A binder for this site on UvrABC system protein C from Gammaproteobacteria faced a mixed chemical problem. It had to cover hydrophobic side chains on helices and loops, satisfy the backbone hydrogen bonds of a strand edge, and accommodate the polar groups around both. The starting design was a nanobody, and both chains are numbered sequentially here, without an antibody scheme.

Target sequence: MSDQFDAKAFLKTVTSQPGVYRMYDAGGTVIYVGKAKDLKKRLSSYFRSNLASRKTEALVAQIQQLM

Starting nanobody: EVQLVESGGGVVQPGGSLRLSCAASGFTSNIYDDYWYRQAAGIERELIASINIFGSTDYVDSVKGRFTISRDNSENTMYLQMNSLRAEDTGLYYCARFTLTRVGGLLRIFDLRFYWGQGTLVTVSS

Folding the sequences together gives this model.
Amino acid sequence: MSDQFDAKAFLKTVTSQPGVYRMYDAGGTVIYVGKAKDLKKRLSSYFRSNLASRKTEALVAQIQQLM
Amino acid sequence: EVQLVESGGGVVQPGGSLRLSCAASGFTSNIYDDYWYRQAAGIERELIASINIFGSTDYVDSVKGRFTISRDNSENTMYLQMNSLRAEDTGLYYCARFTLTRVGGLLRIFDLRFYWGQGTLVTVSS
Repeated sequence: MSDQFDAKAFLKTVTSQPGVYRMYDAGGTVIYVGKAKDLKKRLSSYFRSNLASRKTEALVAQIQQLM
Repeated sequence: EVQLVESGGGVVQPGGSLRLSCAASGFTSNIYDDYWYRQAAGIERELIASINIFGSTDYVDSVKGRFTISRDNSENTMYLQMNSLRAEDTGLYYCARFTLTRVGGLLRIFDLRFYWGQGTLVTVSS
């Protein structure tokens, strides 16, 4: 299976139109429902961020606190 | 069943090395970032290393140059190589995965979910 190529291809196929995303805690409970005007931009940002002062790092800290 | 299972923890002297493994099973998404966290007694769990969906890595300053995160997608396993270990590195080490999944073939609904392993203990002691 080609994991690296699948991720890039997958992100290219995500629509730039409005949509909804759901965030889950470790126990499988939805903890946040977000709306985005541009799904591709919003979702890609969660996977291009690095540790320091990044959206993903802040989100991970929030998920840890809700556990 | 989705699982992350850490292994490779143990007791080591200061200056020593350990290699932790995290075996992933049951995941249906190919879109994920992977992480290592650690937790010392009485302290909040600390994010120490990450590897994103493109293979790019990042580290907190306290482990830079000593720890290396890597991932073997053909084995569904990620690793943490720990060198030059110090007493303050003692703690419970967790791997974690953050996934993106399309809901039921729908183009406009997605799930983001964080998964944790159960932890492996690392003790750095004389």

All structures and outcomes were computed, so each verdict reflects a predicted interface and not a laboratory measurement.

In the starting model, binder residues R108, F110 and L112 in CDR3 paired their backbone with the target strand at V20, R22 and Y24. CDR1 and CDR2 lay against the target helix carrying A7 and the loop beginning at F47.

Round 1 made the CDR1 edit I31F, replacing an isoleucine that rested on target A7, F10 and F47. Predicted binding was improved. The phenylalanine kept those partners and added target F5 and L11, probably because a broad ring covered this hydrophobic patch more fully. The variant became the current lead.

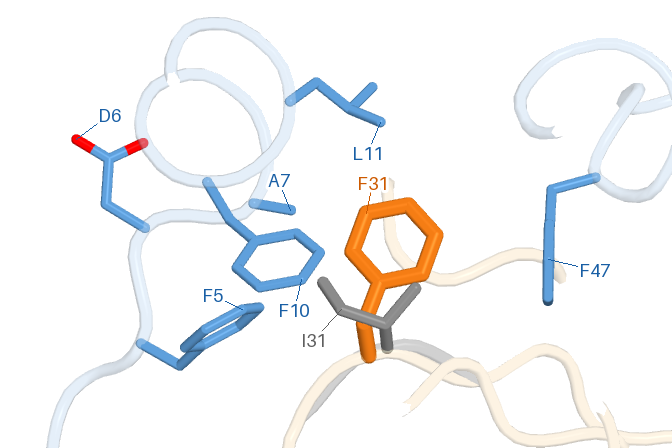
I31F beside target F5, A7, F10, L11 and F47, with the old side chain gray, the new one orange and target residues blue. Only one of the repeated predictions is pictured each time, with dashes for its possible hydrogen bonds; only those that persist from model to model count as bonds in the text.

Round 2 introduced L107P in CDR3, where the leucine only grazed target T15 and L39. The edit was predicted to be helpful and was carried forward. Proline made equally marginal contact, so direct packing did not explain the gain. Its restricted backbone may have steadied the loop just ahead of the paired strand.

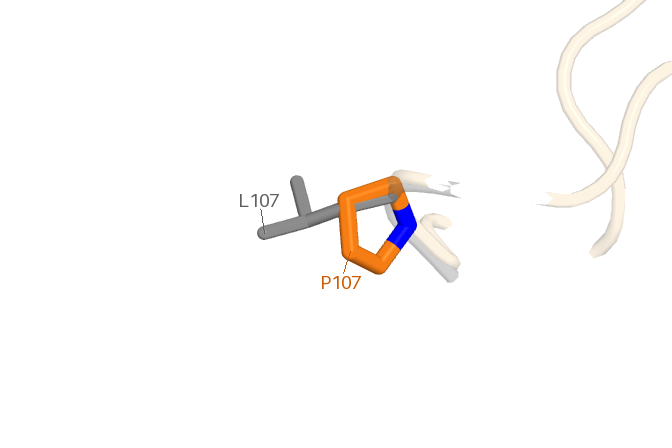
L107P, with no target residue near enough to be drawn.

In round 3, F54I replaced a CDR2 ring that lay across target A7, K8 and L11. The variant was predicted to bind more weakly than the current lead. Isoleucine merely brushed A7, suggesting that a shorter, branched side chain could not span this face of the helix.

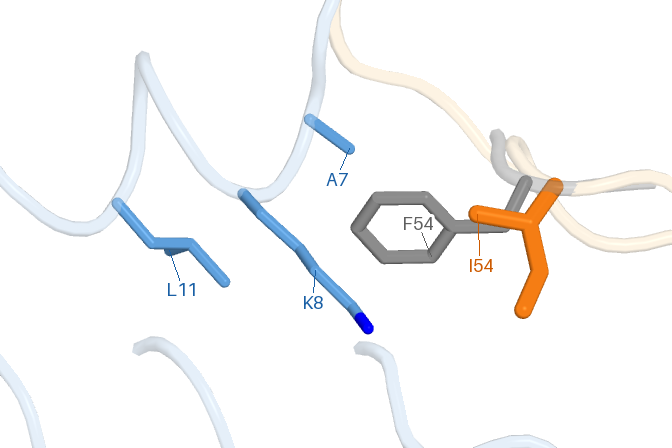
F54I with target A7, K8 and L11.

Round 4 tested L112D in CDR3. The leucine sat among target Y21, M23, L43, Y46 and F47, while its backbone bonded to R22 and Y24. Predicted binding was greatly reduced. The variant could not be placed reliably on the target, so its contacts were unknown, but burying a carboxylate in that nonpolar pocket would likely be costly.

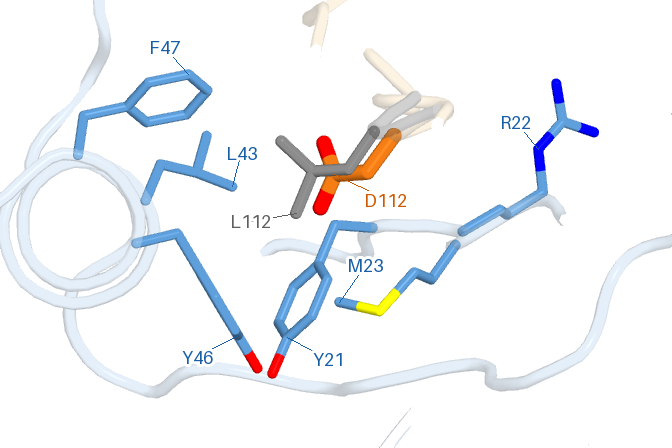
L112D laid onto the earlier design's pose, among target Y21, R22, M23, L43, Y46 and F47.

Round 5 made R102L, changing a CDR3 arginine that hydrogen-bonded to target T13. The result was a large predicted loss. Leucine found no stable partner, and binder R108 also came off target Q17. The position seemed to need a long polar side chain that could reach the threonine and donate a hydrogen bond.

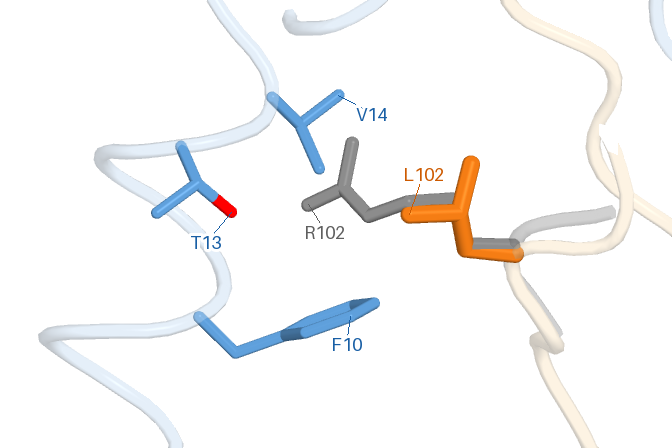
R102L with target F10, T13 and V14.

Round 6 returned to the ring on target A7, K8 and L11 with F54K. This was predicted to diminish binding sharply. Lysine made no persistent contact, and hydrogen bonds from binder R102 to target T13 and from binder R113 to target A26 disappeared. Lost aromatic packing probably mattered, as with isoleucine, and a positive charge near target K8 may have added to the cost.

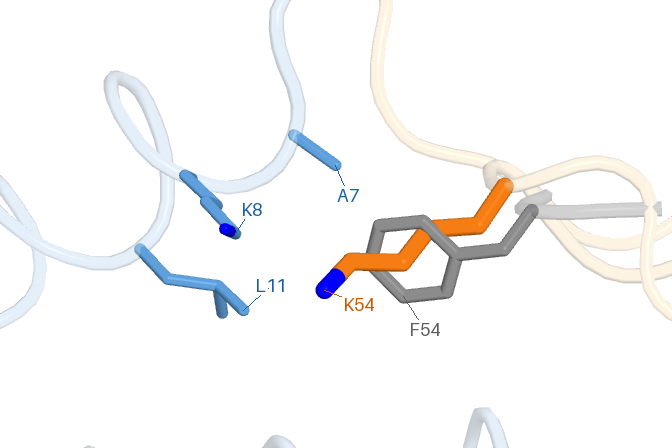
F54K with target A7, K8 and L11.

In round 7, R108Y altered a CDR3 residue that leaned on target Q17 and paired with the backbone of V20. Predicted binding was strongly reduced. Tyrosine held neither contact. Although any residue there might seem able to supply the backbone pairing, a rigid ring apparently could not lie where the flexible arginine had.

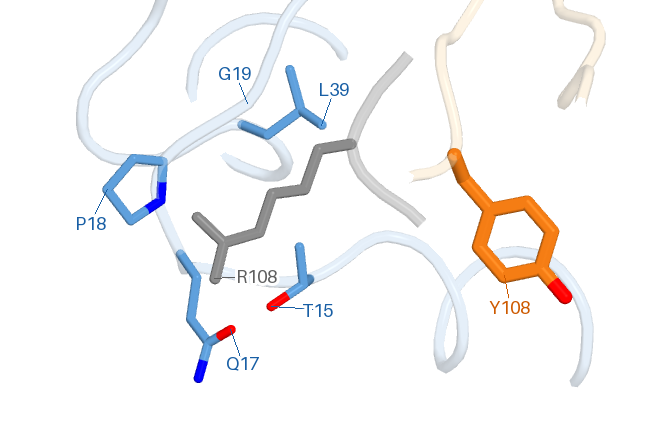
R108Y with target T15, Q17, P18, G19 and L39.

Round 8 tried Y32W in CDR1, where the tyrosine made only glancing contact with target F47. Predicted binding was essentially unchanged, and the edit was not kept. Tryptophan stayed just as peripheral, so its extra surface probably went unused, although a few contacts shifted elsewhere.

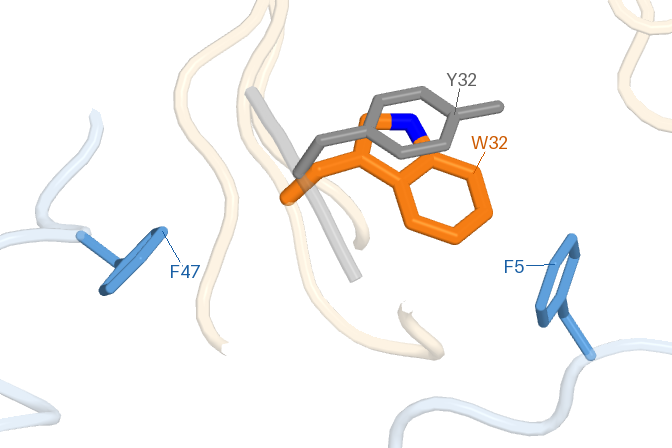
Binder edit Y32W with target F5 and F47.

Round 9 made D58S in CDR2. The aspartate touched target L51 and hydrogen-bonded to its backbone. The edit was predicted to be harmless but offered no advantage, so D58 stayed. Serine gave up both interactions and only skimmed target S49, suggesting that this polar contact was worth little more than the bonds to water it replaced.

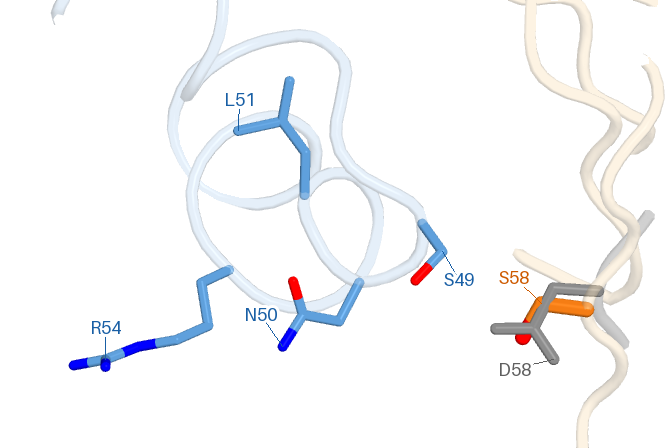
D58S with target S49, N50, L51 and R54.

In round 10, Y32F removed the hydroxyl from the binder tyrosine at the fringe of target F47. Predicted binding stayed about level, and the current lead stood. Phenylalanine likewise hardly reached F47, consistent with a position that contributed little directly, whichever aromatic ring it carried.

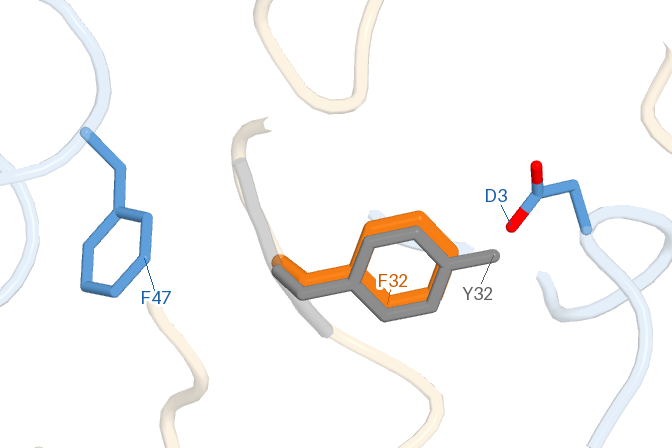
Binder edit Y32F with target D3 and F47.

Round 11 tested L112E at the leucine enclosed by target Y21, M23, L43, Y46 and F47. The variant was predicted to bind far more weakly. As with aspartate, no dependable arrangement of the complex emerged. An extra methylene brought no rescue, which pointed to charge as the likely problem.

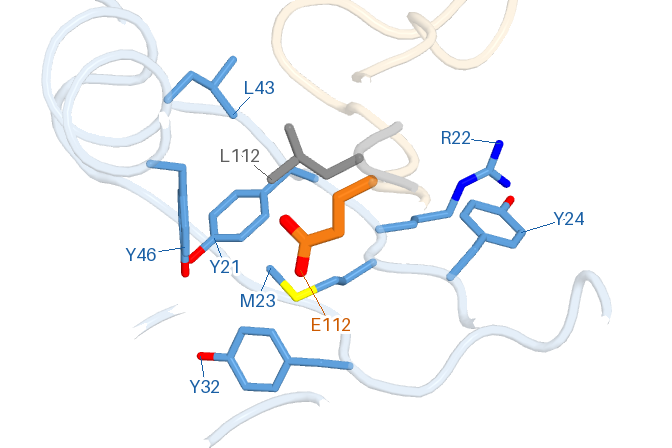
L112E laid onto the earlier design's pose, with target residues including Y21, M23, L43 and Y46.

Round 12 introduced I53P in CDR2, where the isoleucine by then contacted only target A7. This was predicted to boost binding, and P53 joined F31 and P107 in the current lead. Proline lay against target F47 instead, while binder I109 gained target V20 and binder D111 lost its hydrogen bond to target Y24. Proline often packs well on aromatic rings, and it may also have favored a suitable turn in CDR2.

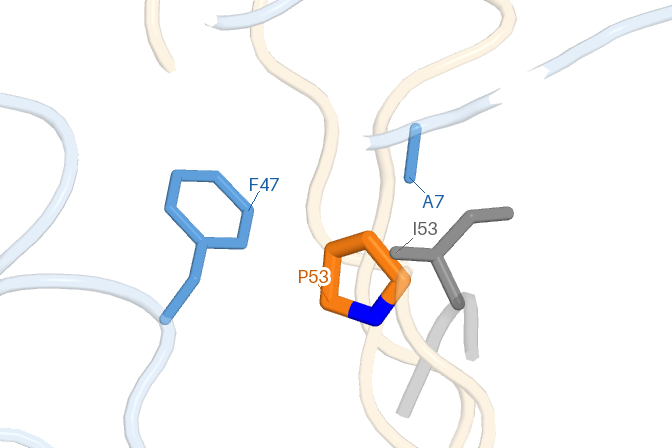
I53P with target A7 and F47.

Round 13 made L112M, again replacing the leucine in the pocket of target Y21, M23, L43, Y46 and F47. The edit was predicted to be roughly neutral, and leucine was retained. Methionine preserved the backbone pairing and all those partners except L43. Set beside the two acids, it suggested that the pocket cared more about nonpolar character than exact shape.

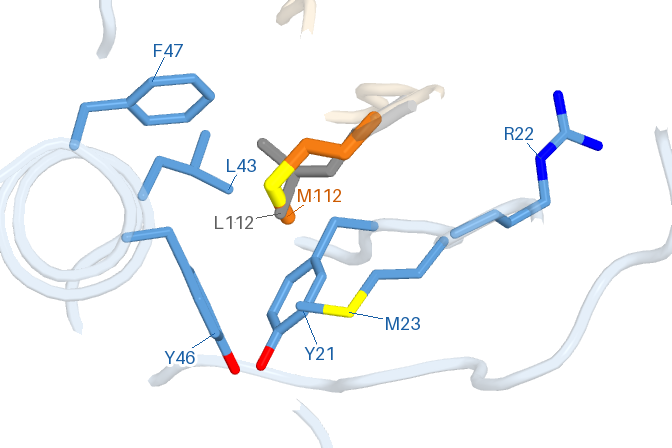
L112M among target Y21, R22, M23, L43, Y46 and F47.

In round 14, F31R replaced the ring that contacted target F5, A7, F10, L11 and F47. A large predicted loss followed. The binder shifted, with arginine keeping only F47 and bonding to the backbone of target S49. Binder D33 and P53 left target F47, and binder L47 left target L51. The hydrophobic patch presumably could not accommodate a charged group.

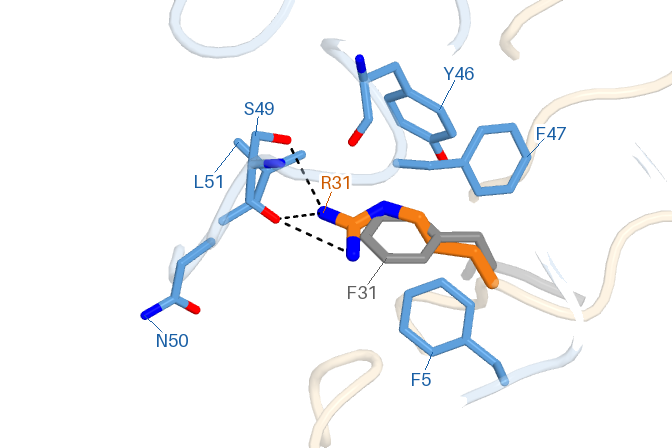
F31R with the old binder laid onto the new pose, near target F5, Y46, F47, S49, N50 and L51.

Round 15 tried P53L at the proline resting on target F47. It was predicted to be very harmful. Leucine touched both target A7 and F47, and although binder F31 lost A7, other contacts were gained, so the contacts gave no clear explanation. Crowding of F31 or loss of proline's backbone constraint may have been responsible.

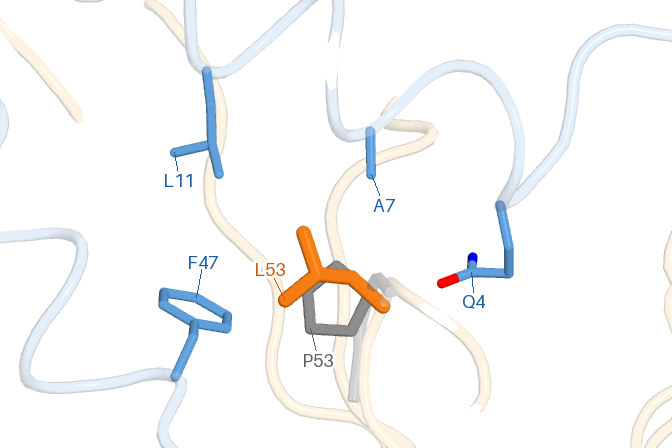
P53L with target Q4, A7, L11 and F47.

Round 16 repeated D58S in the lead carrying P53, where the aspartate touched target S49 and L51 and bonded to the L51 backbone. Predicted binding was again about the same, and the edit was set aside. Serine kept only the packing against L51, further suggesting that the hydrogen bond was dispensable.

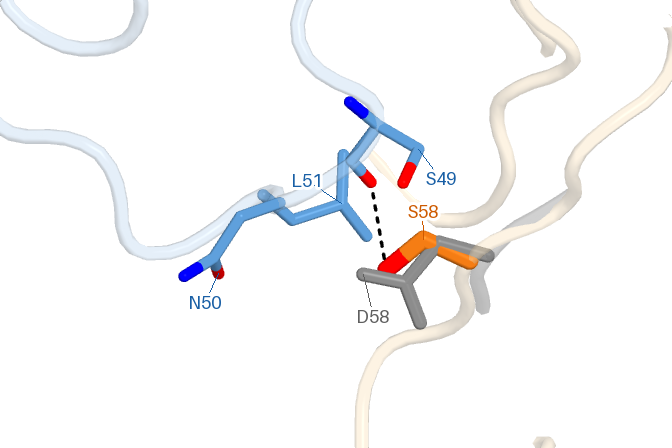
D58S with target S49, N50 and L51.

Round 17 made F31I, restoring the original residue in place of the ring on target F5, A7, F10, L11 and F47. Predicted binding was reduced. Isoleucine reached all but F5, while binder I109 lost target V20 and binder L112 lost target L43. This agreed with round 1. Overall filling of the patch probably mattered more than F5 alone, since that contact had vanished without penalty in round 8.

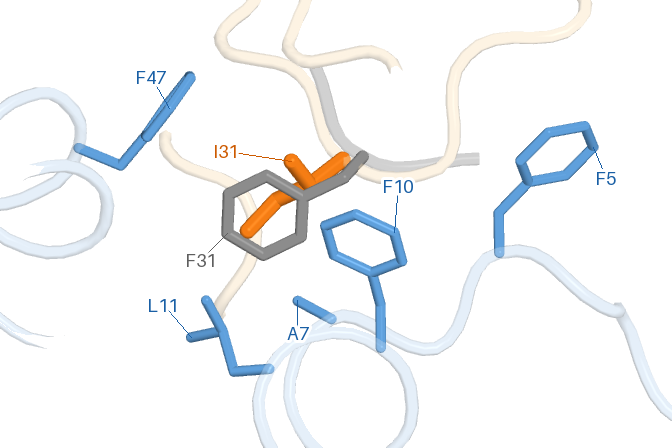
F31I with target F5, A7, F10, L11 and F47.

Round 18 tested S56Y in CDR2, where the serine lightly touched target S49. Predicted binding was severely reduced. No trustworthy placement was obtained, leaving the cause uncertain, though a bulky ring may not have fitted beside the target loop.

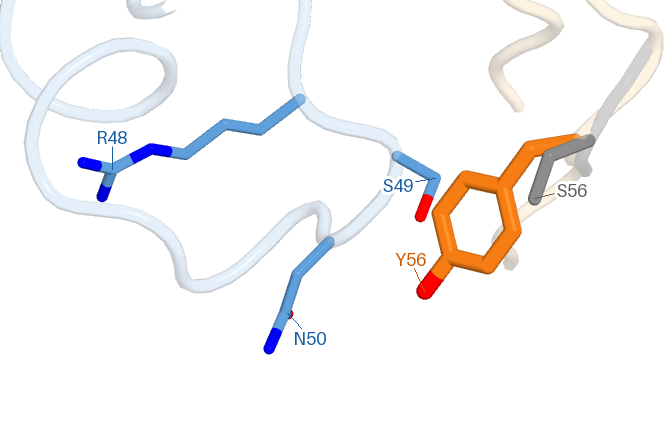
S56Y laid onto the earlier design's pose, beside target R48, S49 and N50.

The best design overall was the lead from round 12, carrying I31F, I53P and L107P. It was predicted to bind much more tightly than the starting nanobody, with moderate confidence in the modelled interface.

Final sequence: EVQLVESGGGVVQPGGSLRLSCAASGFTSNFYDDYWYRQAAGIERELIASINPFGSTDYVDSVKGRFTISRDNSENTMYLQMNSLRAEDTGLYYCARFTLTRVGGLPRIFDLRFYWGQGTLVTVSS

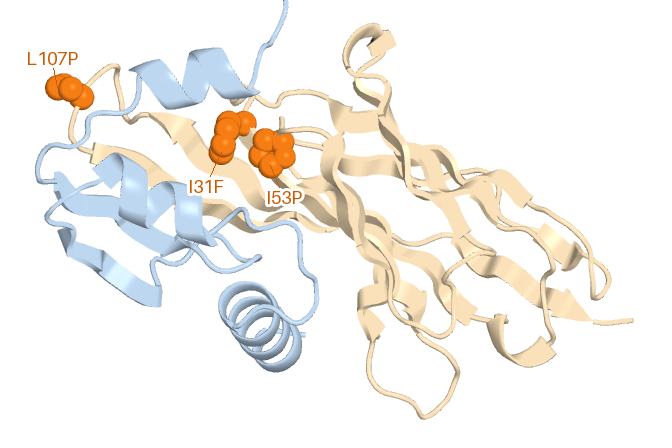
The whole final complex, with the target pale blue, the binder pale orange and side chains that differ from the start as orange spheres.

The predictions favored a binder that paired CDR3 with the target strand from V20 to Y24 and filled the adjoining hydrophobic surface. On the binder, that meant leucine or methionine at 112 in the pocket, phenylalanine at 31 over the patch around target F10 and F47, and phenylalanine at 54 against the helix. Arginines were preferred at binder 102 and 108, near target T13 and Q17, as were prolines at binder 53 and 107, perhaps for loop shape. The packing of binder L100 and F110 and the salt bridge from binder D111 to target R22 also formed part of the interface, but were never tested.

Binder position 32 tolerated other aromatics, and 58 tolerated serine, without predicted gain. The predictions argued against charge at 31, 54 or 112, isoleucine in place of either phenylalanine, leucine at 53 or 102, and tyrosine at 56 or 108.